# Reading a minibinder interface, one swap at a time

A phenylalanine sits on a strand of an ABM domain-containing protein from Actinomycetes, near a histidine and the leucine and valine of a neighboring helix. Together with nearby loops, they form the site for a 92-residue helical minibinder.

Target sequence: MVELEIYPERLDEFVAGIGANSRASRSEKGCLRFDVQHDLQIPVKFHFYEIYTDEDAFRIHHRQAPHYAEWQNVVARCVVPGTQHNTYAEPLFPQDIPEAAQPDRAQGLLPNTVGQR

Starting binder: MRLPTAEVEARFRAEFERALRRVRMTGAERAEWERLFEEFVETFRRTRGRPEGVVALLRRYSKLAKAAKKAPPENARVALELMYRLHLAAQQ

Backbone model:
Amino acid sequence: MVELEIYPERLDEFVAGIGANSRASRSEKGCLRFDVQHDLQIPVKFHFYEIYTDEDAFRIHHRQAPHYAEWQNVVARCVVPGTQHNTYAEPLFPQDIPEAAQPDRAQGLLPNTVGQR
Amino acid sequence: MRLPTAEVEARFRAEFERALRRVRMTGAERAEWERLFEEFVETFRRTRGRPEGVVALLRRYSKLAKAAKKAPPENARVALELMYRLHLAAQQ
């Protein structure tokens, strides 16, 4: 899980950038979920809820993707330094993770998948 | 129970009037900021309770913040505080 805060004047650029990154990430074979959430109290704060099939899917394949490099440019311009906090966890009940909402993501995944990041 | 739209809009206007008394803007800058605020209110009215409203309001917050950054630096702080109060009011 990721939490971060955005410069108010760059919210338009951020929304476009995270929209593109989340869409491309959900097309990765190893990405089960990438949910972008707007904080209900802090209007410049966002949460990303991400689930990958395993550690290599996150640490290697996701981070080597071209859309991740583009995302880092968005972060450099839009994210307030020092506000990004990442929380890493594993699913306690991996069998209860629903298959991906999109059929093509469901093909190679679940139920034994470890939730990450 | 959410509040009636007209009541939420009245809260938006009260917060915006407070922000206007604290900013330092030329007449032209103030007129632009007032126009952007009215667009925010109209966007809220049009999109309230709809999923697309979240992104639509975010874009309006961005426009208000951009207009306040033209100068001086205290305007950006006032705009951020306004955004916090508008965001909380929009959820009533």

Every structure here was predicted, and every effect on binding was judged from the modelled interface rather than measured. Each variant was compared with the baseline, the best design up to that point.

## 1. Y61F and K66M

On binder helix 3, Tyr61 grazed the target's Leu11 and Pro43, while Lys66 lay against Glu9 and formed a salt bridge with Asp12. The swaps were predicted to be deleterious, and the start remained the baseline. No reliable pose emerged. Removing a positive charge beside two acidic residues is a plausible cause, though the lost tyrosine hydroxyl may also have mattered.

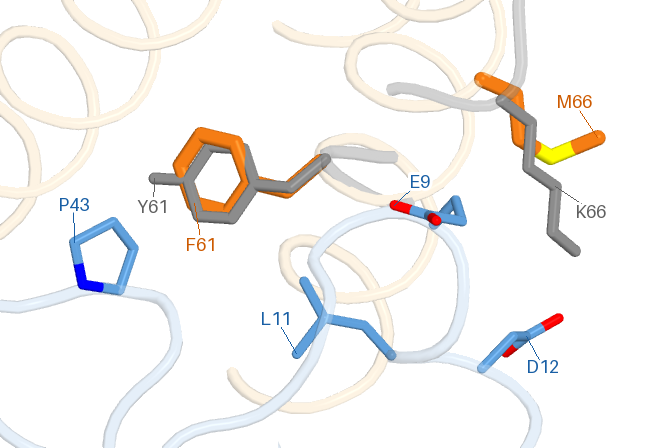
Y61F and K66M near target Glu9, Leu11, Asp12 and Pro43, with old side chains gray, new ones orange and target residues blue. These views use one predicted model apiece and draw its polar contacts as dashes; the description keeps to bonds found in a majority of the models.

## 2. S62F

Binder Ser62, also on helix 3, touched the target's Leu11 and Asp12 and hydrogen-bonded to the backbone of Glu9 and Asp12. This variant ranked lower and could not be placed with confidence. A phenyl ring cannot make those bonds and was probably too bulky so close to the target backbone.

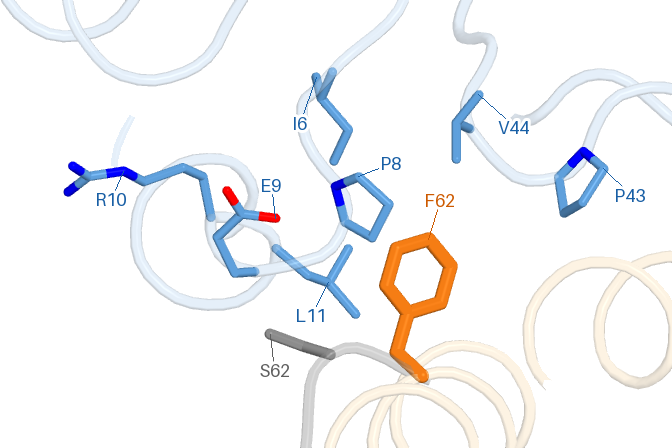
S62F beside target Pro8, Glu9, Arg10 and Leu11.

## 3. A65Y and Y84T

Ala65 on binder helix 3 rested against target Pro8 and Glu9, and Tyr84 on helix 4 against target Ile42 and Pro43. The modelled interface improved, and both swaps entered the baseline.

Tyr65 kept the same partners, while Thr84 touched only Pro43. Binder Ser62 shifted a backbone hydrogen bond from Glu9 to Pro8, and Lys66 lost its salt bridge. These contacts do not readily explain the gain.

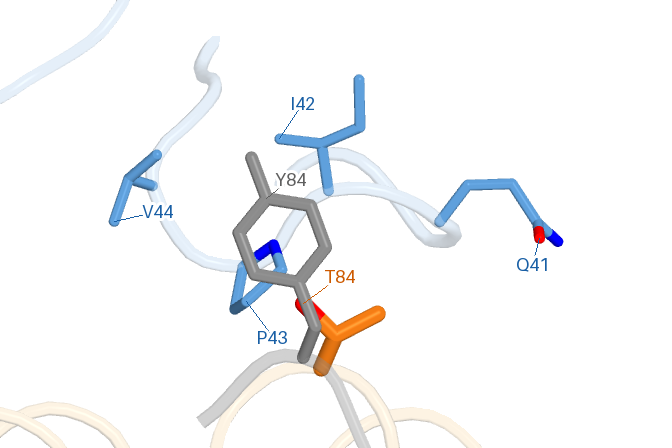
Y84T with target Gln41, Ile42, Pro43 and Val44.

## 4. Y65S and K66Y

The binder's Tyr65 leaned on target Pro8 and Glu9, and its Lys66 on Glu9. The calculation disfavored the pair. Both new residues kept those partners, so the cause is uncertain, but losing lysine's charge near an acidic patch may have contributed.

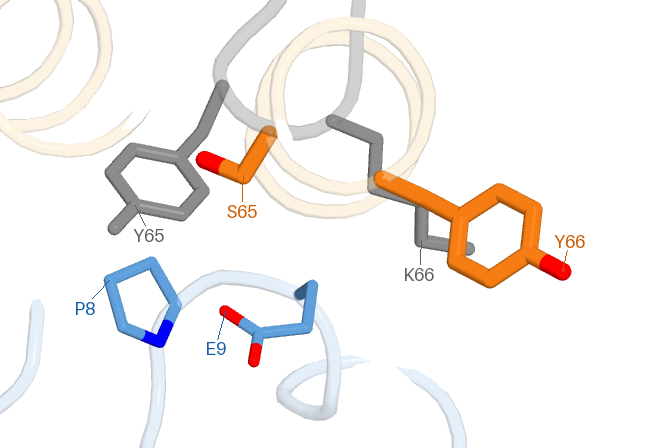
Y65S and K66Y facing target Pro8 and Glu9.

## 5. L58Q and R59M

On binder helix 3, Leu58 nestled against the target's His38 and Phe46, and Arg59 formed a salt bridge with its Asp12. Predicted binding was much weaker, with no dependable pose. A polar amide probably suited the aromatic surface poorly, although the salt bridge was removed at the same time.

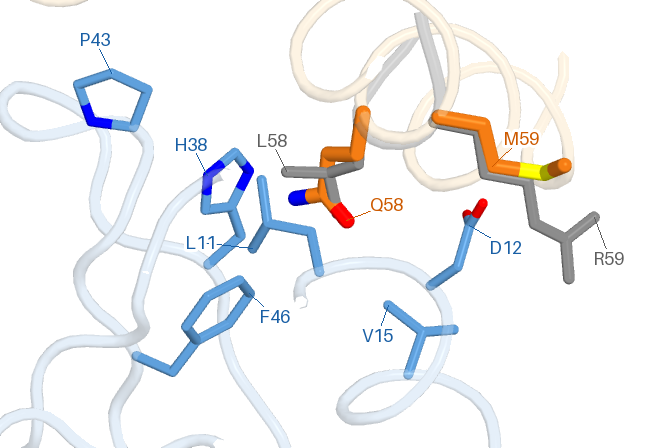
L58Q and R59M laid onto the earlier pose, near target Asp12, His38 and Phe46.

## 6. L58G and T84S

Binder Leu58 contacted target His38 and Phe46, while Thr84 met target Pro43. The variant ranked far lower, and its placement was uncertain. Both swaps removed nonpolar surface, and glycine may also have loosened helix 3.

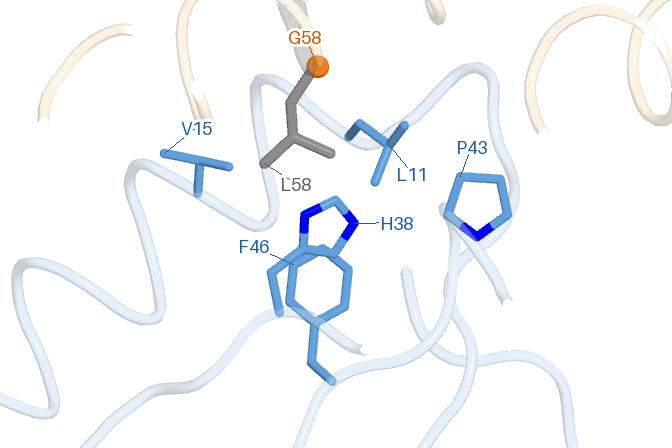
L58G laid onto the earlier pose, with target Leu11, Val15, His38 and Phe46.

## 7. K69T and M83V

Lys69 on binder helix 3 made a salt bridge with target Glu9, and Met83 on helix 4 touched target Pro8. The modelled interface deteriorated, leaving the baseline unchanged and no trustworthy pose to inspect. Threonine cannot replace the charge pair, and valine may have been too short to reach Pro8.

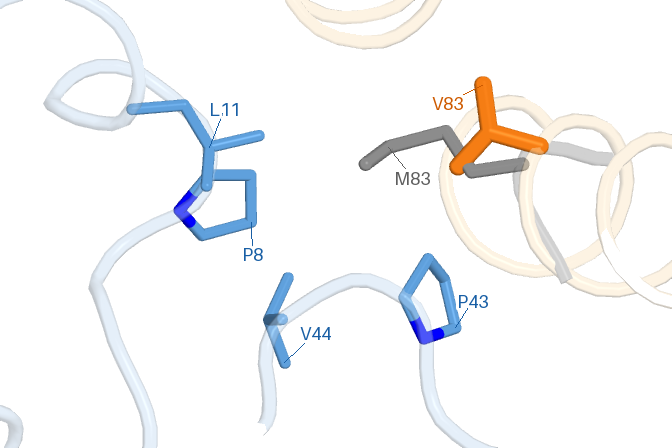
M83V among target Pro8, Leu11, Pro43 and Val44.

## 8. R59K and Q91N

Binder Arg59 paired with target Asp12, while Gln91 on helix 4 lay against target Leu40 and hydrogen-bonded to its backbone. The swaps were predicted to be beneficial and were carried forward.

Lys59 only brushed Asp12, and Asn91 kept the hydrogen bond without the packing. Fewer contacts offer no clear reason for a gain, but they suggest that the salt bridge from position 59 was dispensable.

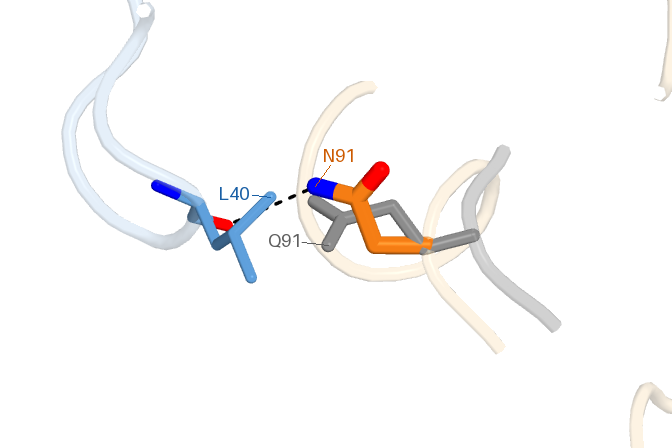
Q91N next to target Leu40.

## 9. L58A

In this baseline, binder Leu58 touched target Leu11, His38 and Phe46. Predicted binding was weaker with alanine. Ala58 only skimmed Leu11, Val15 and His38 and no longer reached Phe46, while binder His87 lost its packing against target Leu40. Since alanine suits helices well, the likely problem was an underfilled hydrophobic patch.

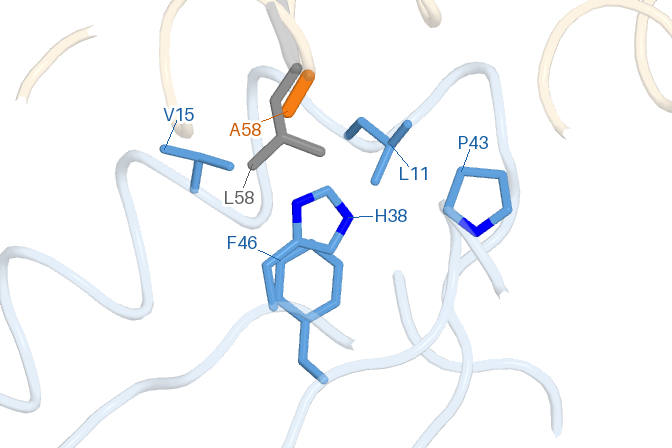
L58A with target Leu11, Val15, His38 and Phe46.

## 10. Y65A

Binder Tyr65 sat against target Pro8 and Glu9, and this swap restored the starting alanine. The calculation favored it, making it the new baseline.

Ala65 kept both partners. Elsewhere, binder Leu58 gained contact with target Val15, and Ser62 gained hydrogen bonds to the backbone of Glu9 and Asp12. The smaller residue may have let helix 3 settle more snugly. This also hints that Y84T drove the gain in variant 3, although it was never tested alone.

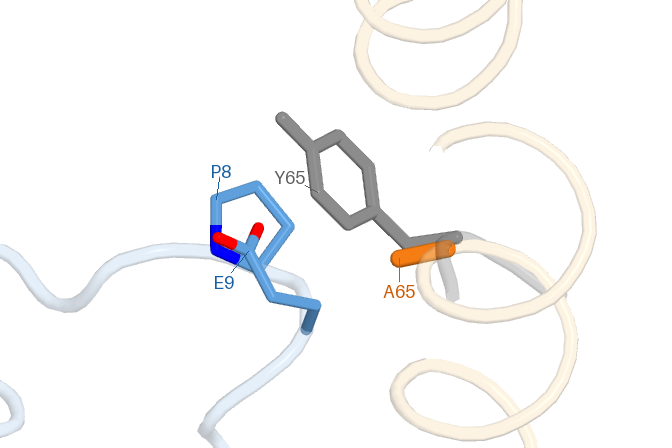
Y65A beside target Pro8 and Glu9, with the old binder laid onto the new pose.

## 11. T84F and L88R

On binder helix 4, Thr84 touched target Pro43 and Leu88 touched target Gln41. The modelled interface deteriorated sharply. Phe84 reached both Ile42 and Pro43, as the original tyrosine had, while Arg88 hardly met Gln41. An aromatic ring may fit this loop poorly despite the added contact, or arginine may have been a poor substitute for leucine's packing.

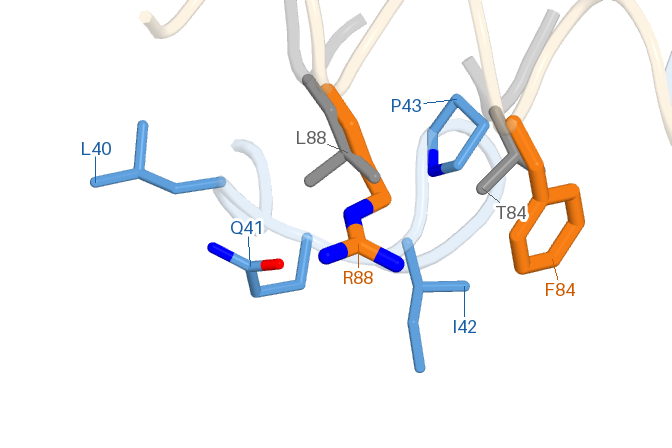
T84F and L88R along target Leu40, Gln41, Ile42 and Pro43.

## 12. H87S and N91F

His87 on binder helix 4 hydrogen-bonded to the target backbone at Asp39 and Leu40 and touched His38, Leu40, Gln41 and Pro43. Binder Asn91 also bonded to the Leu40 backbone. The pair was strongly disfavored and gave no convincing pose. Serine is probably too short to replace histidine, and phenylalanine's side chain cannot make asparagine's bond, so the hold on this loop was likely lost.

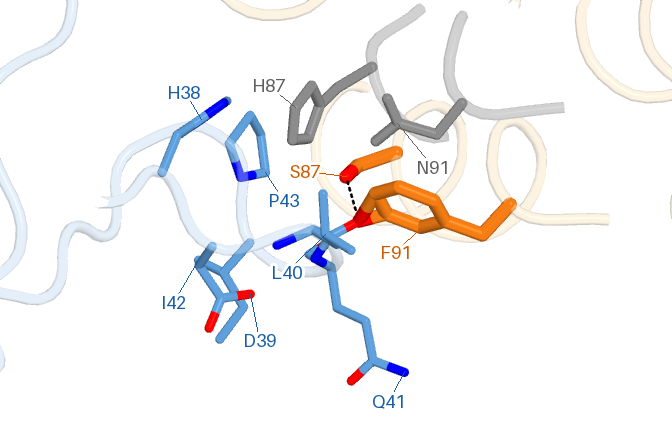
H87S and N91F beside the target stretch from His38 to Pro43.

## 13. L58Q

Binder Leu58 now contacted target Leu11, Val15, His38 and Phe46. Glutamine was predicted to be highly deleterious, and no reliable pose was found. Unlike variant 5, this one isolated the swap. Glutamine is close to leucine in size, which points to the cost of burying a polar group against a largely nonpolar patch.

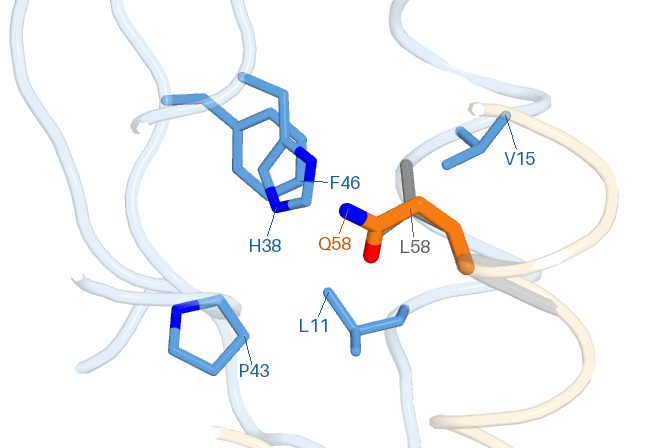
L58Q laid onto the earlier pose, facing target Leu11, Val15, His38 and Phe46.

## 14. S62L and M83V

Binder Ser62 hydrogen-bonded to the backbone of target Glu9 and Asp12 and to the Asp12 side chain, while Met83 rested on target Pro8. The variant ranked far lower and lacked a well-defined pose. As in variant 2, a larger nonpolar residue at 62 probably disrupted a close polar fit, though M83V may have shared responsibility.

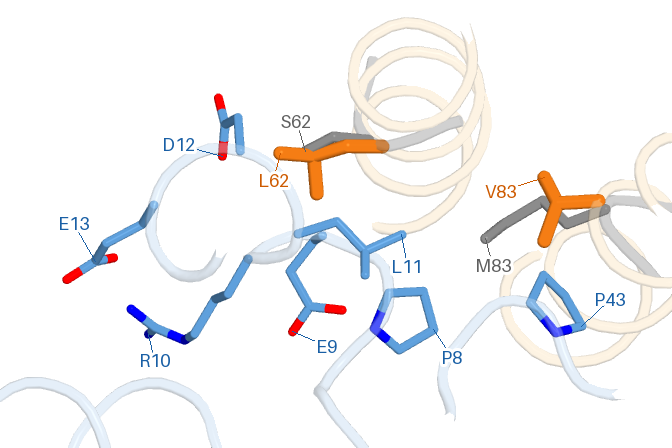
S62L and M83V laid onto the earlier pose, near target Pro8, Glu9, Leu11 and Asp12.

## 15. K59I and M83I

Binder Lys59 had no consistent contact with the target, and Met83 touched target Pro8. Predicted binding was stronger, and both swaps were kept.

Ile59 likewise found no steady partner. Ile83 lay against target Pro43, while binder Leu80 took up the contact with Pro8. This repacking may explain the gain, but an indirect effect of Ile59 cannot be excluded.

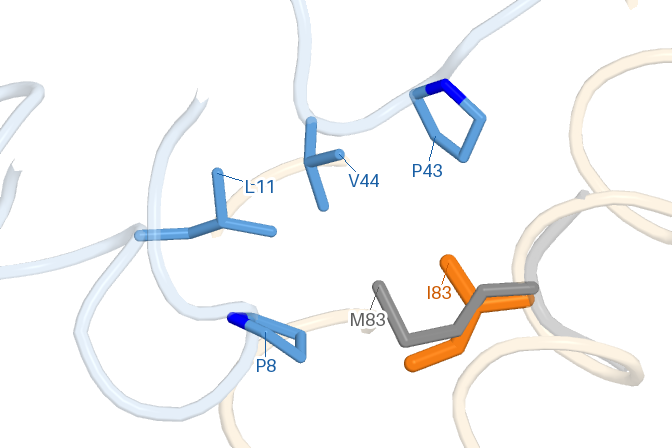
M83I among target Pro8, Leu11, Pro43 and Val44.

## 16. Y61Q and H87W

Binder Tyr61 leaned on target Pro43, while His87 bonded to the target backbone at Asp39 and Leu40 and touched Leu40, Gln41 and Pro43. The calculation heavily disfavored this variant and could not place it reliably. Tryptophan may have been too large to reproduce histidine's bonding geometry, and glutamine removed an aromatic surface from beside the proline.

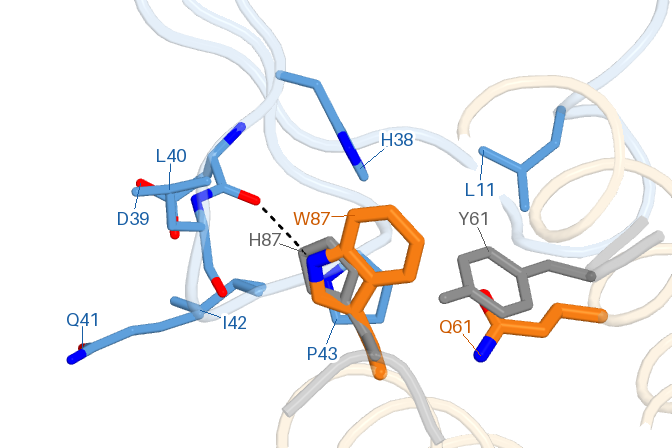
Y61Q and H87W with target Leu11, Asp39, Leu40 and Pro43.

## The resulting design

Variant 15 was the best overall. It ranked far above the start, with a confidently predicted interface and the net swaps R59I, M83I, Y84T and Q91N.

Final binder: MRLPTAEVEARFRAEFERALRRVRMTGAERAEWERLFEEFVETFRRTRGRPEGVVALLIRYSKLAKAAKKAPPENARVALELITRLHLAANQ

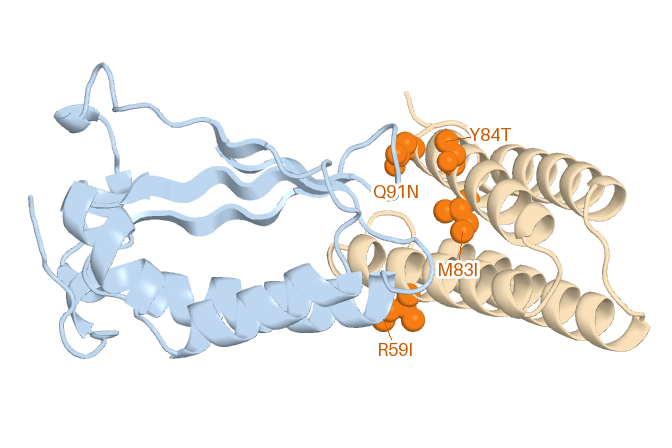
The whole final complex, with the target pale blue, the binder pale orange and side chains that differ from the start as orange spheres.

## What this target wants

On binder helix 3, the predictions favor leucine at 58 to cover target Leu11, Val15, His38 and Phe46. They also favor a small hydrogen-bonding serine at 62, beside target Glu9 and Asp12, and alanine over tyrosine at 65. Single swaps support all three choices.

The remaining preferences rest on paired swaps and are less certain. Binder lysines at 66 and 69 complement target Asp12 and Glu9, whereas position 59 seems not to need a charge. On helix 4, histidine at 87 and asparagine at 91 bond to the target backbone around Leu40, and leucine at 88 meets Gln41. The binder's Tyr61, Ile83 and Thr84 gather around target Pro43.

The predictions argue against small or polar residues at 58 and bulky nonpolar ones at 62. More tentatively, they discourage removing either lysine's charge, replacing His87 or placing an aromatic ring at 84.